The target was the Rap1a immunity protein domain-containing protein from Hyphomicrobiales.

Target sequence: MTRARKLKISSILAGSLVFAIDSTAFADQQFDADKVMKEMDEVQRYTYLAGVIEGLAVARYMKDGKQSAGMNCIYDWFYDDKSTVDTIYAAFRKYGTYPPGSVVDVLAKQKCGE

Starting minibinder sequence: MSPEEFEEFIAEFLDEEEFQELEEEFKEAENFEELIEAFRSFKDFKIEAREKLKDLTAEELLNLFTTAFAYLLKAFEERKKQ

Predicted structure:
Amino acid sequence: MTRARKLKISSILAGSLVFAIDSTAFADQQFDADKVMKEMDEVQRYTYLAGVIEGLAVARYMKDGKQSAGMNCIYDWFYDDKSTVDTIYAAFRKYGTYPPGSVVDVLAKQKCGE
Amino acid sequence: MSPEEFEEFIAEFLDEEEFQELEEEFKEAENFEELIEAFRSFKDFKIEAREKLKDLTAEELLNLFTTAFAYLLKAFEERKKQ
């Protein structure tokens, strides 16, 4: 019968697959800019960005010795410039494997300095 | 920041009625454009709060504003509940 021919080969192959499964599971759990674009609706995405902007704005305010000019630049860039959200989304598509907060931080620094 | 700490902080150091009005603005937002306007009002609230709270550390300020943000999002989501 042909059943006996595969017993030991099957055991060896099963051991090799364990490592591949671990890599796949790890990658699937990462939160990145691609997940923001693909798994959130427009309202969820905007509110997520508003949270990121708050963190960046407060950080800038404190780095500037509690001076508001840099923080206000970040607020004005996000809330008052209607092109900013589309700029951020384009960056999320281009840098899909990056943490979305890091992508926004880079864009905010490009606009408002450090 | 816990809800209890936040509510005490607003009542003691900020304008509780102004924050309640902001919550109503988020609750009453009926579309995306009105939500954006509500976020602009929240921006203004944060600027005023910083002027009153100059002694806060970065962590305290962030905790305060992220907690406030959670309250405002909750108000908005209650309006939009299916």
């Amino acid at each position: 019968m042909t059943r006996a021919r595969k017993l030991k080969i099957s055991s060896i192959l099963a051991g090799s697959l364990v490592f591949a499964i671990d890599s796949t599971a790890f990658a699937d759990q990462q939160f990145d800019a691609d997940k923001v674009m693909k798994e959130m609706d427009e309202v969820q995405r905007y509110t997520y960005l508003a949270g990121v902007i708050e963190g960046l704005a407060v950080a800038r305010y404190m780095k500037d010795g509690k001076q508001s000019a840099g923080m206000n630049c970040i607020y004005d860039w996000f809330y008052d410039d209607k092109s900013t959200v589309d700029t951020i989304y384009a960056a999320f598509r281009k840098y899909g494997t990056y943490p979305p907060g890091s992508v926004v931080d880079v864009l905010a620094k490009q606009k408002c300095g450090e | 920041m816990s809800p209890e700490e936040f509510e005490e902080f607003i009542a003691e150091f900020l304008d509780e009625e102004e924050f309640q009005e902001l919550e109503e603005e988020f609750k009453e937002a009926e579309n995306f454009e009105e939500l954006i306007e509500a976020f602009r009002s929240f921006k203004d609230f944060k600027i005023e709060a910083r002027e009153k709270l100059k002694d806060l550390t970065a962590e305290e300020l962030l905790n305060l504003f992220t907690t406030a943000f959670a309250y405002l999002l909750k108000a908005f989501e209650e309006r939009k509940k299916q």

All structures and changes in binding came from computational modelling of the interface, and none was measured.

The first mutant carried L35H/R50Q/K54L, which, according to the prediction, made the binder far worse at holding the target. In the starting design, L35 in helix 3 lay against target V43, R50 rested on target Y61 and M71, and loop residue K54 formed a backbone hydrogen bond with target K66. The mutant could not be placed reliably on the target. A polar histidine at a hydrophobic contact may have contributed, but the mutations were not separated. The starting design remained the running best.

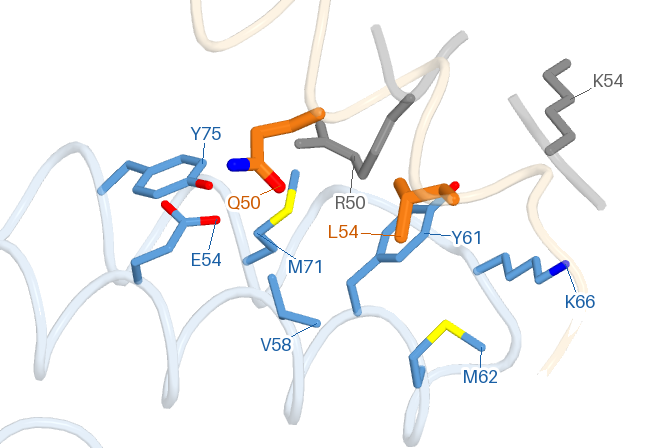
R50Q and K54L are overlaid on the earlier pose near target Y61, K66 and M71, with old side chains in gray, new ones in orange and target residues in blue. The close-ups each come from a single predicted structure, whose polar contacts are dashed; only those that persist from model to model count as bonds in the text.

What R50Y/D55Q/L61V did was boost predicted binding. Y50 kept the contact with target Y61 and met target S68 in place of M71. Loop residue 55 only grazed target K66 in either form, while shortening L61 in helix 4 preserved its contact with target V58 and removed that with Y61. An aromatic ring at position 50 may have suited the neighbouring target tyrosine, although its effect was not isolated. All three mutations were carried forward.

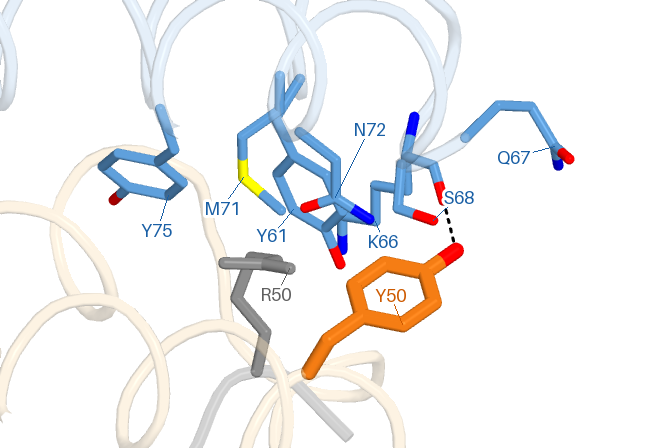
R50Y is shown beside target Y61, S68, M71 and Y75.

Carrying F39L/A58L, the modelled complex appeared far less stable than the running best. F39 in helix 3 had spanned target Y46, A50 and Y79, and A58 in helix 4 had sat against target M62. No dependable pose emerged for the mutant. Leucine may have been too small for the first site, too bulky for the second, or both.

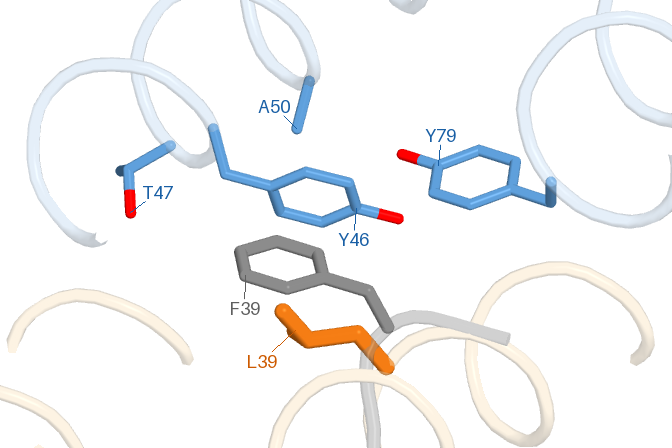
F39L is overlaid on the earlier pose among target Y46, A50 and Y79.

Relative to the running best, the F32V/R40K/T57S mutant reduced predicted binding. V32 still met target E42 and V43 but no longer reached Y46. R40 had formed a salt bridge with target D80 and a hydrogen bond to the backbone of target Y79, whereas K40 merely lay against Y79. S57 gave up marginal contacts with target M62 and K66. The binder also shifted, breaking the contacts of its L35, V61 and F69 with target V43, V58 and T47, respectively. Positive charge alone apparently did not reproduce the bonding of arginine's branched tip.

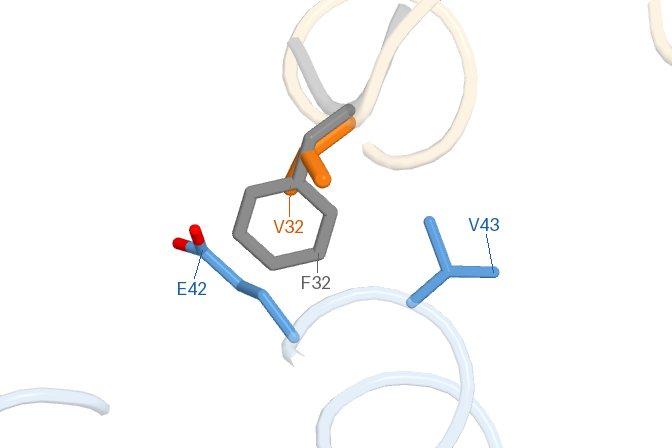
F32V is shown by target E42 and V43, with the old binder overlaid on the new pose.

The prediction for R40F/L56Y was a much weaker hold on the target. Phenylalanine could supply neither of the polar bonds that R40 had made with target Y79 and D80. L56 had been linked to target K66 by a backbone hydrogen bond, which tyrosine could in principle retain, but the mutant's placement was too uncertain to tell.

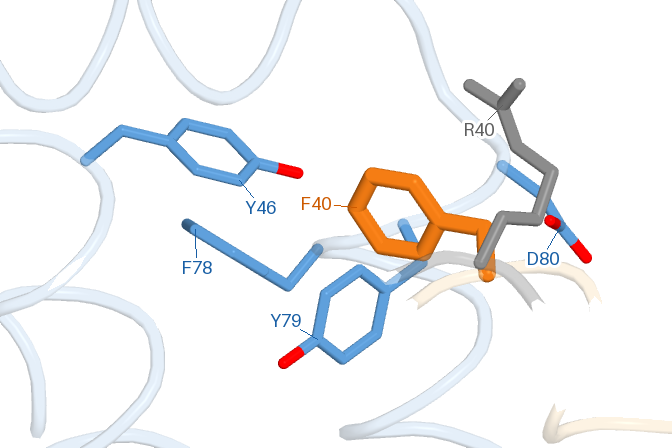
R40F is overlaid on the earlier pose near target Y79 and D80.

The effect of I36V/F76D was to reduce computed binding sharply. I36 had rested on target Y46, and F76 in helix 4 on target V43. The model found no convincing arrangement for the mutant. Trimming one hydrophobic contact and putting a charge at another plausibly weakened this end of the interface.

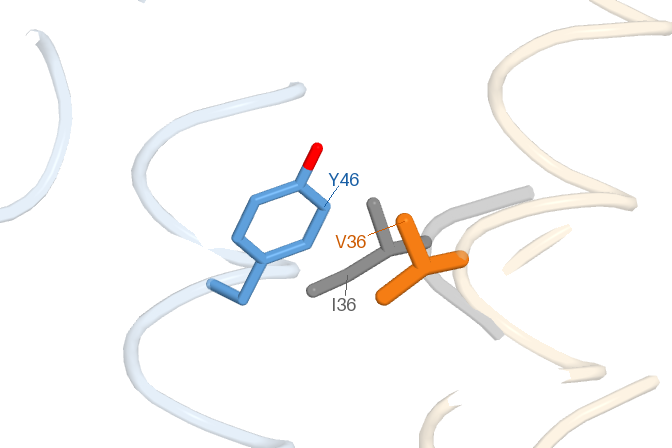
I36V is overlaid on the earlier pose next to target Y46.

With F65Y/F69L, the predicted complex looked much less stable than the running best. In helix 4, F65 had lain against target E54, and F69 had covered target T47, A50 and G51. The mutations added a hydroxyl at the first site and removed a ring at the second. Without a reliable pose, the contacts could not show which mattered.

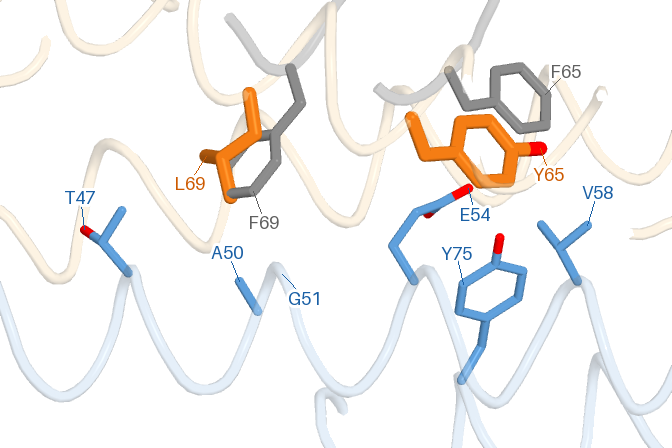
F65Y and F69L are overlaid on the earlier pose by target T47, A50, G51 and E54.

What the Y50E/Q55F/A58V mutant did to modelled binding was lower it far below the running best. E50 kept the contact with target S68 but lost Y61, F55 made no lasting contact, and V58 met target M62 as alanine had. Elsewhere, binder L35 lost target V43 and binder F69 lost target T47. A short, charged glutamate was probably a poor partner for the ring of target Y61, though the other mutations may have shared in the loss.

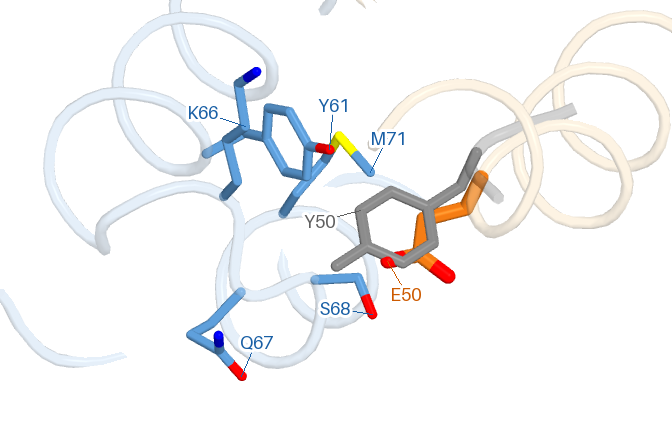
Y50E is shown near target Y61, S68 and M71.

According to the prediction, S41D/F76Y made the binder better at holding the target. Position 41 had no consistent contact before or after, and Y76 only brushed target V43, against which F76 had packed. The binder shifted, however, and its Y50 gained a hydrogen bond to target Y75. The local contacts did not explain the improvement, which may have reflected the altered pose. This mutant became the running best.

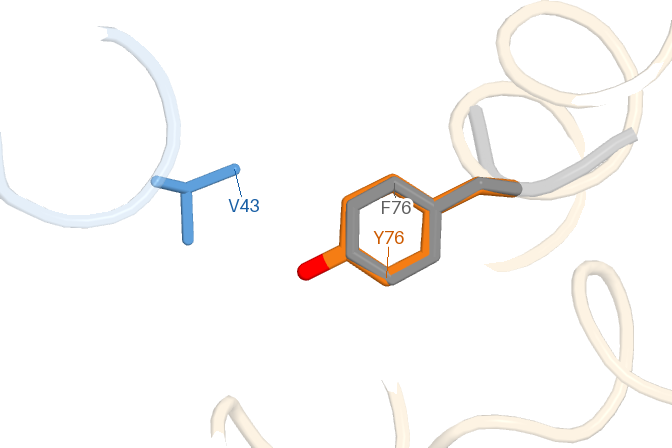
F76Y is shown by target V43, with the old binder overlaid on the new pose.

What Y76L did, on its own, was greatly reduce predicted binding. Both side chains made only glancing contact with target V43, and the pose moved. Position 76 therefore mattered more than its contacts suggested. Because phenylalanine and tyrosine had both served there, while the aspartate and leucine mutants fared poorly, an aromatic ring may have helped to seat the binder.

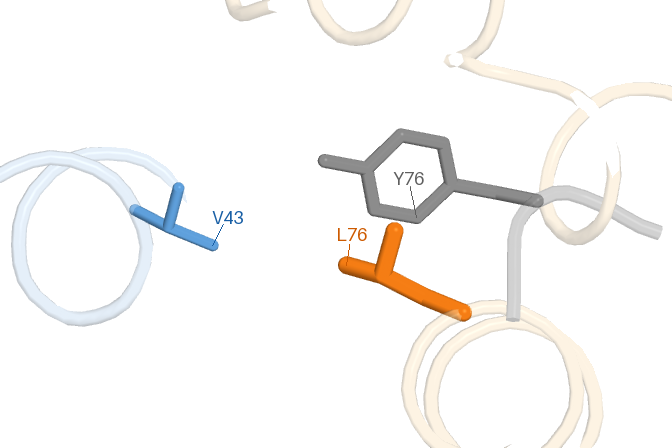
Y76L is shown next to target V43.

Carrying I36N/T66S, the computed complex appeared far less stable than the running best. N36 still touched target Y46, and position 66 had no persistent contact in either form. As the binder moved, its F32 lost target V43, R40 lost its hydrogen bond to the target Y79 backbone, and Y50 lost its bond to target Y75. Together with the earlier I36V mutant, this suggested that position 36 needed isoleucine's hydrophobic bulk, although neither mutation was tested alone.

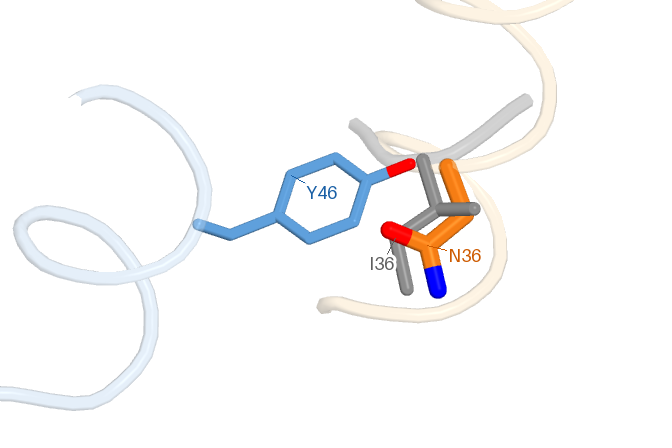
I36N is shown against target Y46.

Compared with the running best, the L35T/F39T/E51R mutant cut predicted binding severely. L35 had contacted target V43, F39 had bridged target Y46, A50 and Y79, and E51 had no regular partner on the target. The mutant's position could not be established. Small, polar threonines would probably have left much of this hydrophobic surface uncovered.

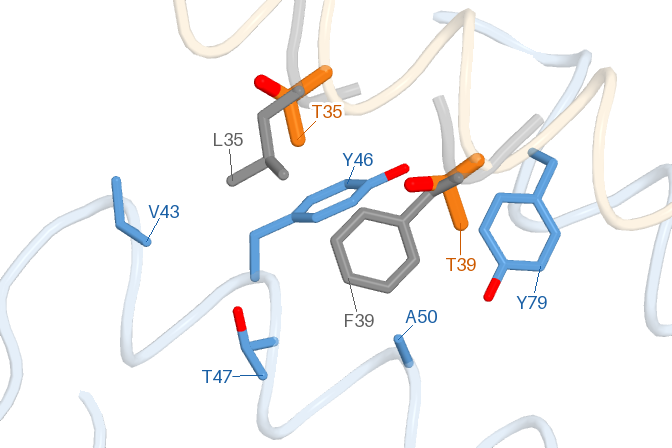
L35T and F39T are overlaid on the earlier pose among target V43, Y46, A50 and Y79.

Y50F was predicted to leave the binder about as good at holding the target as before. The pose shifted and the hydrogen bond to target Y75 disappeared, but F50 lay against target Y61, M71 and Y75 just as Y50 had. The ring thus seemed to matter more than the hydroxyl, making that hydrogen bond an unlikely explanation for the gain from S41D/F76Y. The running best kept Y50.

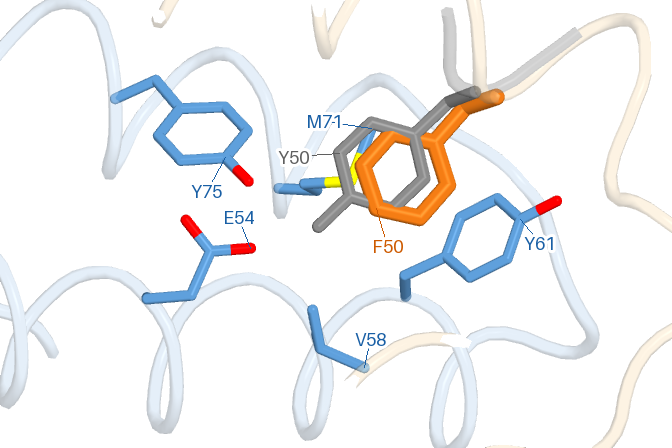
Y50F is shown among target Y61, M71 and Y75.

The effect of F39W/K46R was a large drop in modelled binding. In a shifted pose, W39 still contacted target Y46, A50 and Y79. R46 preserved the salt bridge to target E54 but lost the contact that K46 had made with target Y75. With so much retained, the contacts did not readily explain the size of the drop, although either larger side chain may have fitted less well.

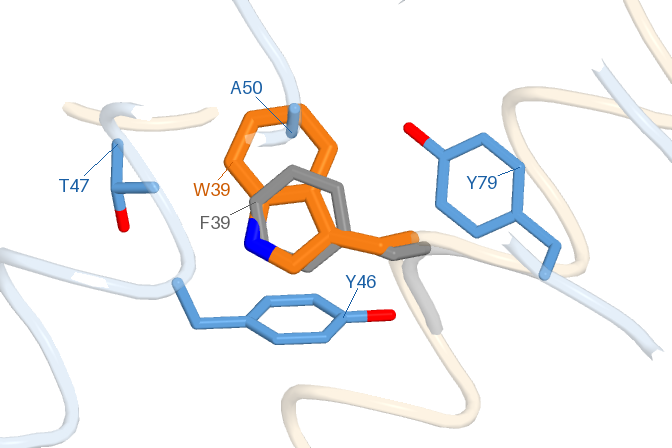
F39W is shown among target Y46, A50 and Y79.

With F39M/K43Q, the complex was predicted to be much less stable than the running best. M39 reached only target Y46, losing A50 and Y79. Q43 stayed against target Y75 and Y79, but a hydrogen bond to target D76 replaced the salt bridges that K43 had formed with D76 and D80. The binder moved, and its I47 lost target N72. Poorer filling of the aromatic site and loss of charge pairing could both have contributed.

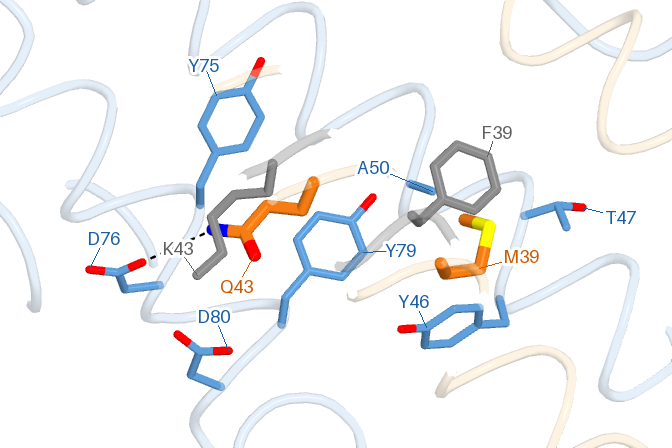
F39M and K43Q are shown near target Y46, Y75, D76, Y79 and D80.

What the F69L mutant did to predicted binding, relative to the running best, was improve it. F69 had rested on target T47 and A50, whereas L69 held no steady contact in the shifted pose. The contacts did not account for the gain, though a smaller side chain may have let the binder settle more favorably. The result pointed to F65Y as the likelier problem in F65Y/F69L, with the caveat that the earlier mutant lacked S41D/F76Y. F69L was carried forward.

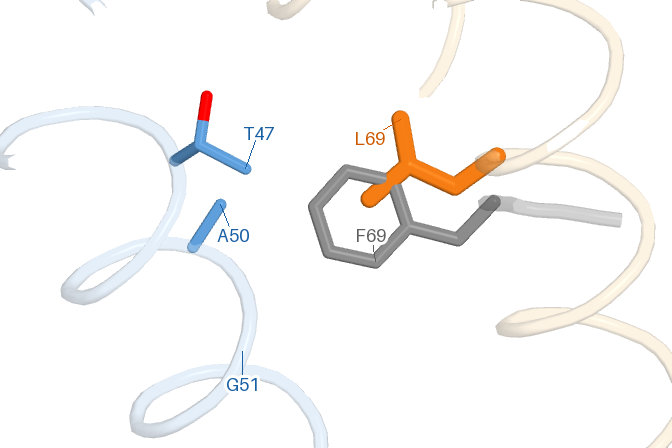
F69L is shown by target T47, A50 and G51.

According to the prediction, F6L/L73V strengthened the binder's hold on the target. Position 6 in helix 1 had no sustained contact in either form, and V73, like L73, only skimmed target T47. The pose shifted so that binder L69 packed against target T47 and A50 and binder Y76 against target V43, while binder L62 lost target V58. Less bulk at position 73 may have let this part of helix 4 approach more closely, but an effect of F6L could not be excluded. Both mutations were kept.

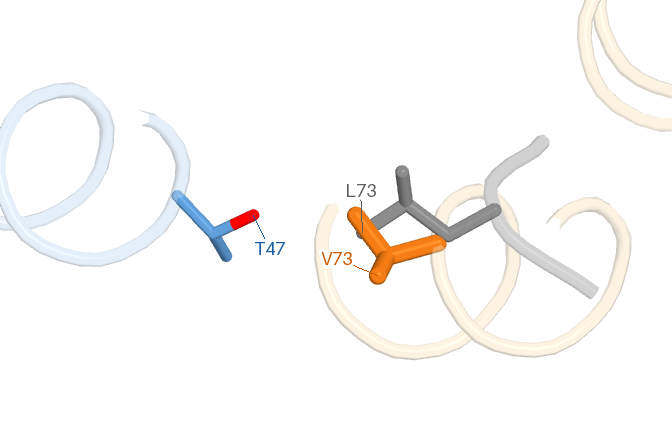
L73V is shown next to target T47.

This mutant was the best design overall, differing from the start by F6L/S41D/R50Y/D55Q/L61V/F69L/L73V/F76Y. Its predicted binding was far better than that of the starting design, and its interface was modelled with confidence.

Final sequence: MSPEELEEFIAEFLDEEEFQELEEEFKEAENFEELIEAFRDFKDFKIEAYEKLKQLTAEEVLNLFTTALAYLVKAYEERKKQ

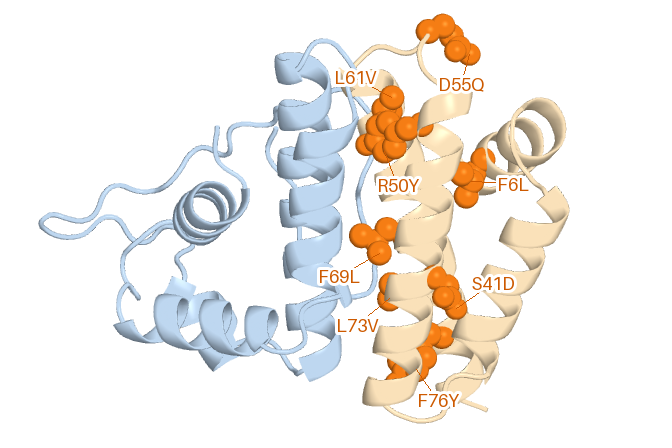
The final complex is shown with the target in pale blue, the binder in pale orange and side chains that differ from the start as orange spheres.

Overall, the predictions favored a binder whose helix 3 combined hydrophobic packing with positive charge. Binder F32, L35, I36 and F39 covered the surface formed by target V43, Y46, A50 and Y79, and every mutant that replaced F39, with a smaller or a larger residue, fared far worse. Binder R40 and K43 paired with the acidic patch of target D76 and D80, and binder K46 with target E54. These preferences were inferred from combined mutations. At binder position 50, either tyrosine or phenylalanine suited target Y61, M71 and Y75, while the following loop held target K66 through backbone hydrogen bonds.

On helix 4, the predictions favored keeping the small A58 against target M62 and F65 against target E54, with leucine at 69 and possibly valine at 73 near target T47, and an aromatic residue at 76 beside target V43. They disfavored mutants that put polar or charged residues at the hydrophobic contacts, removed the salt bridges or dropped the ring at position 76.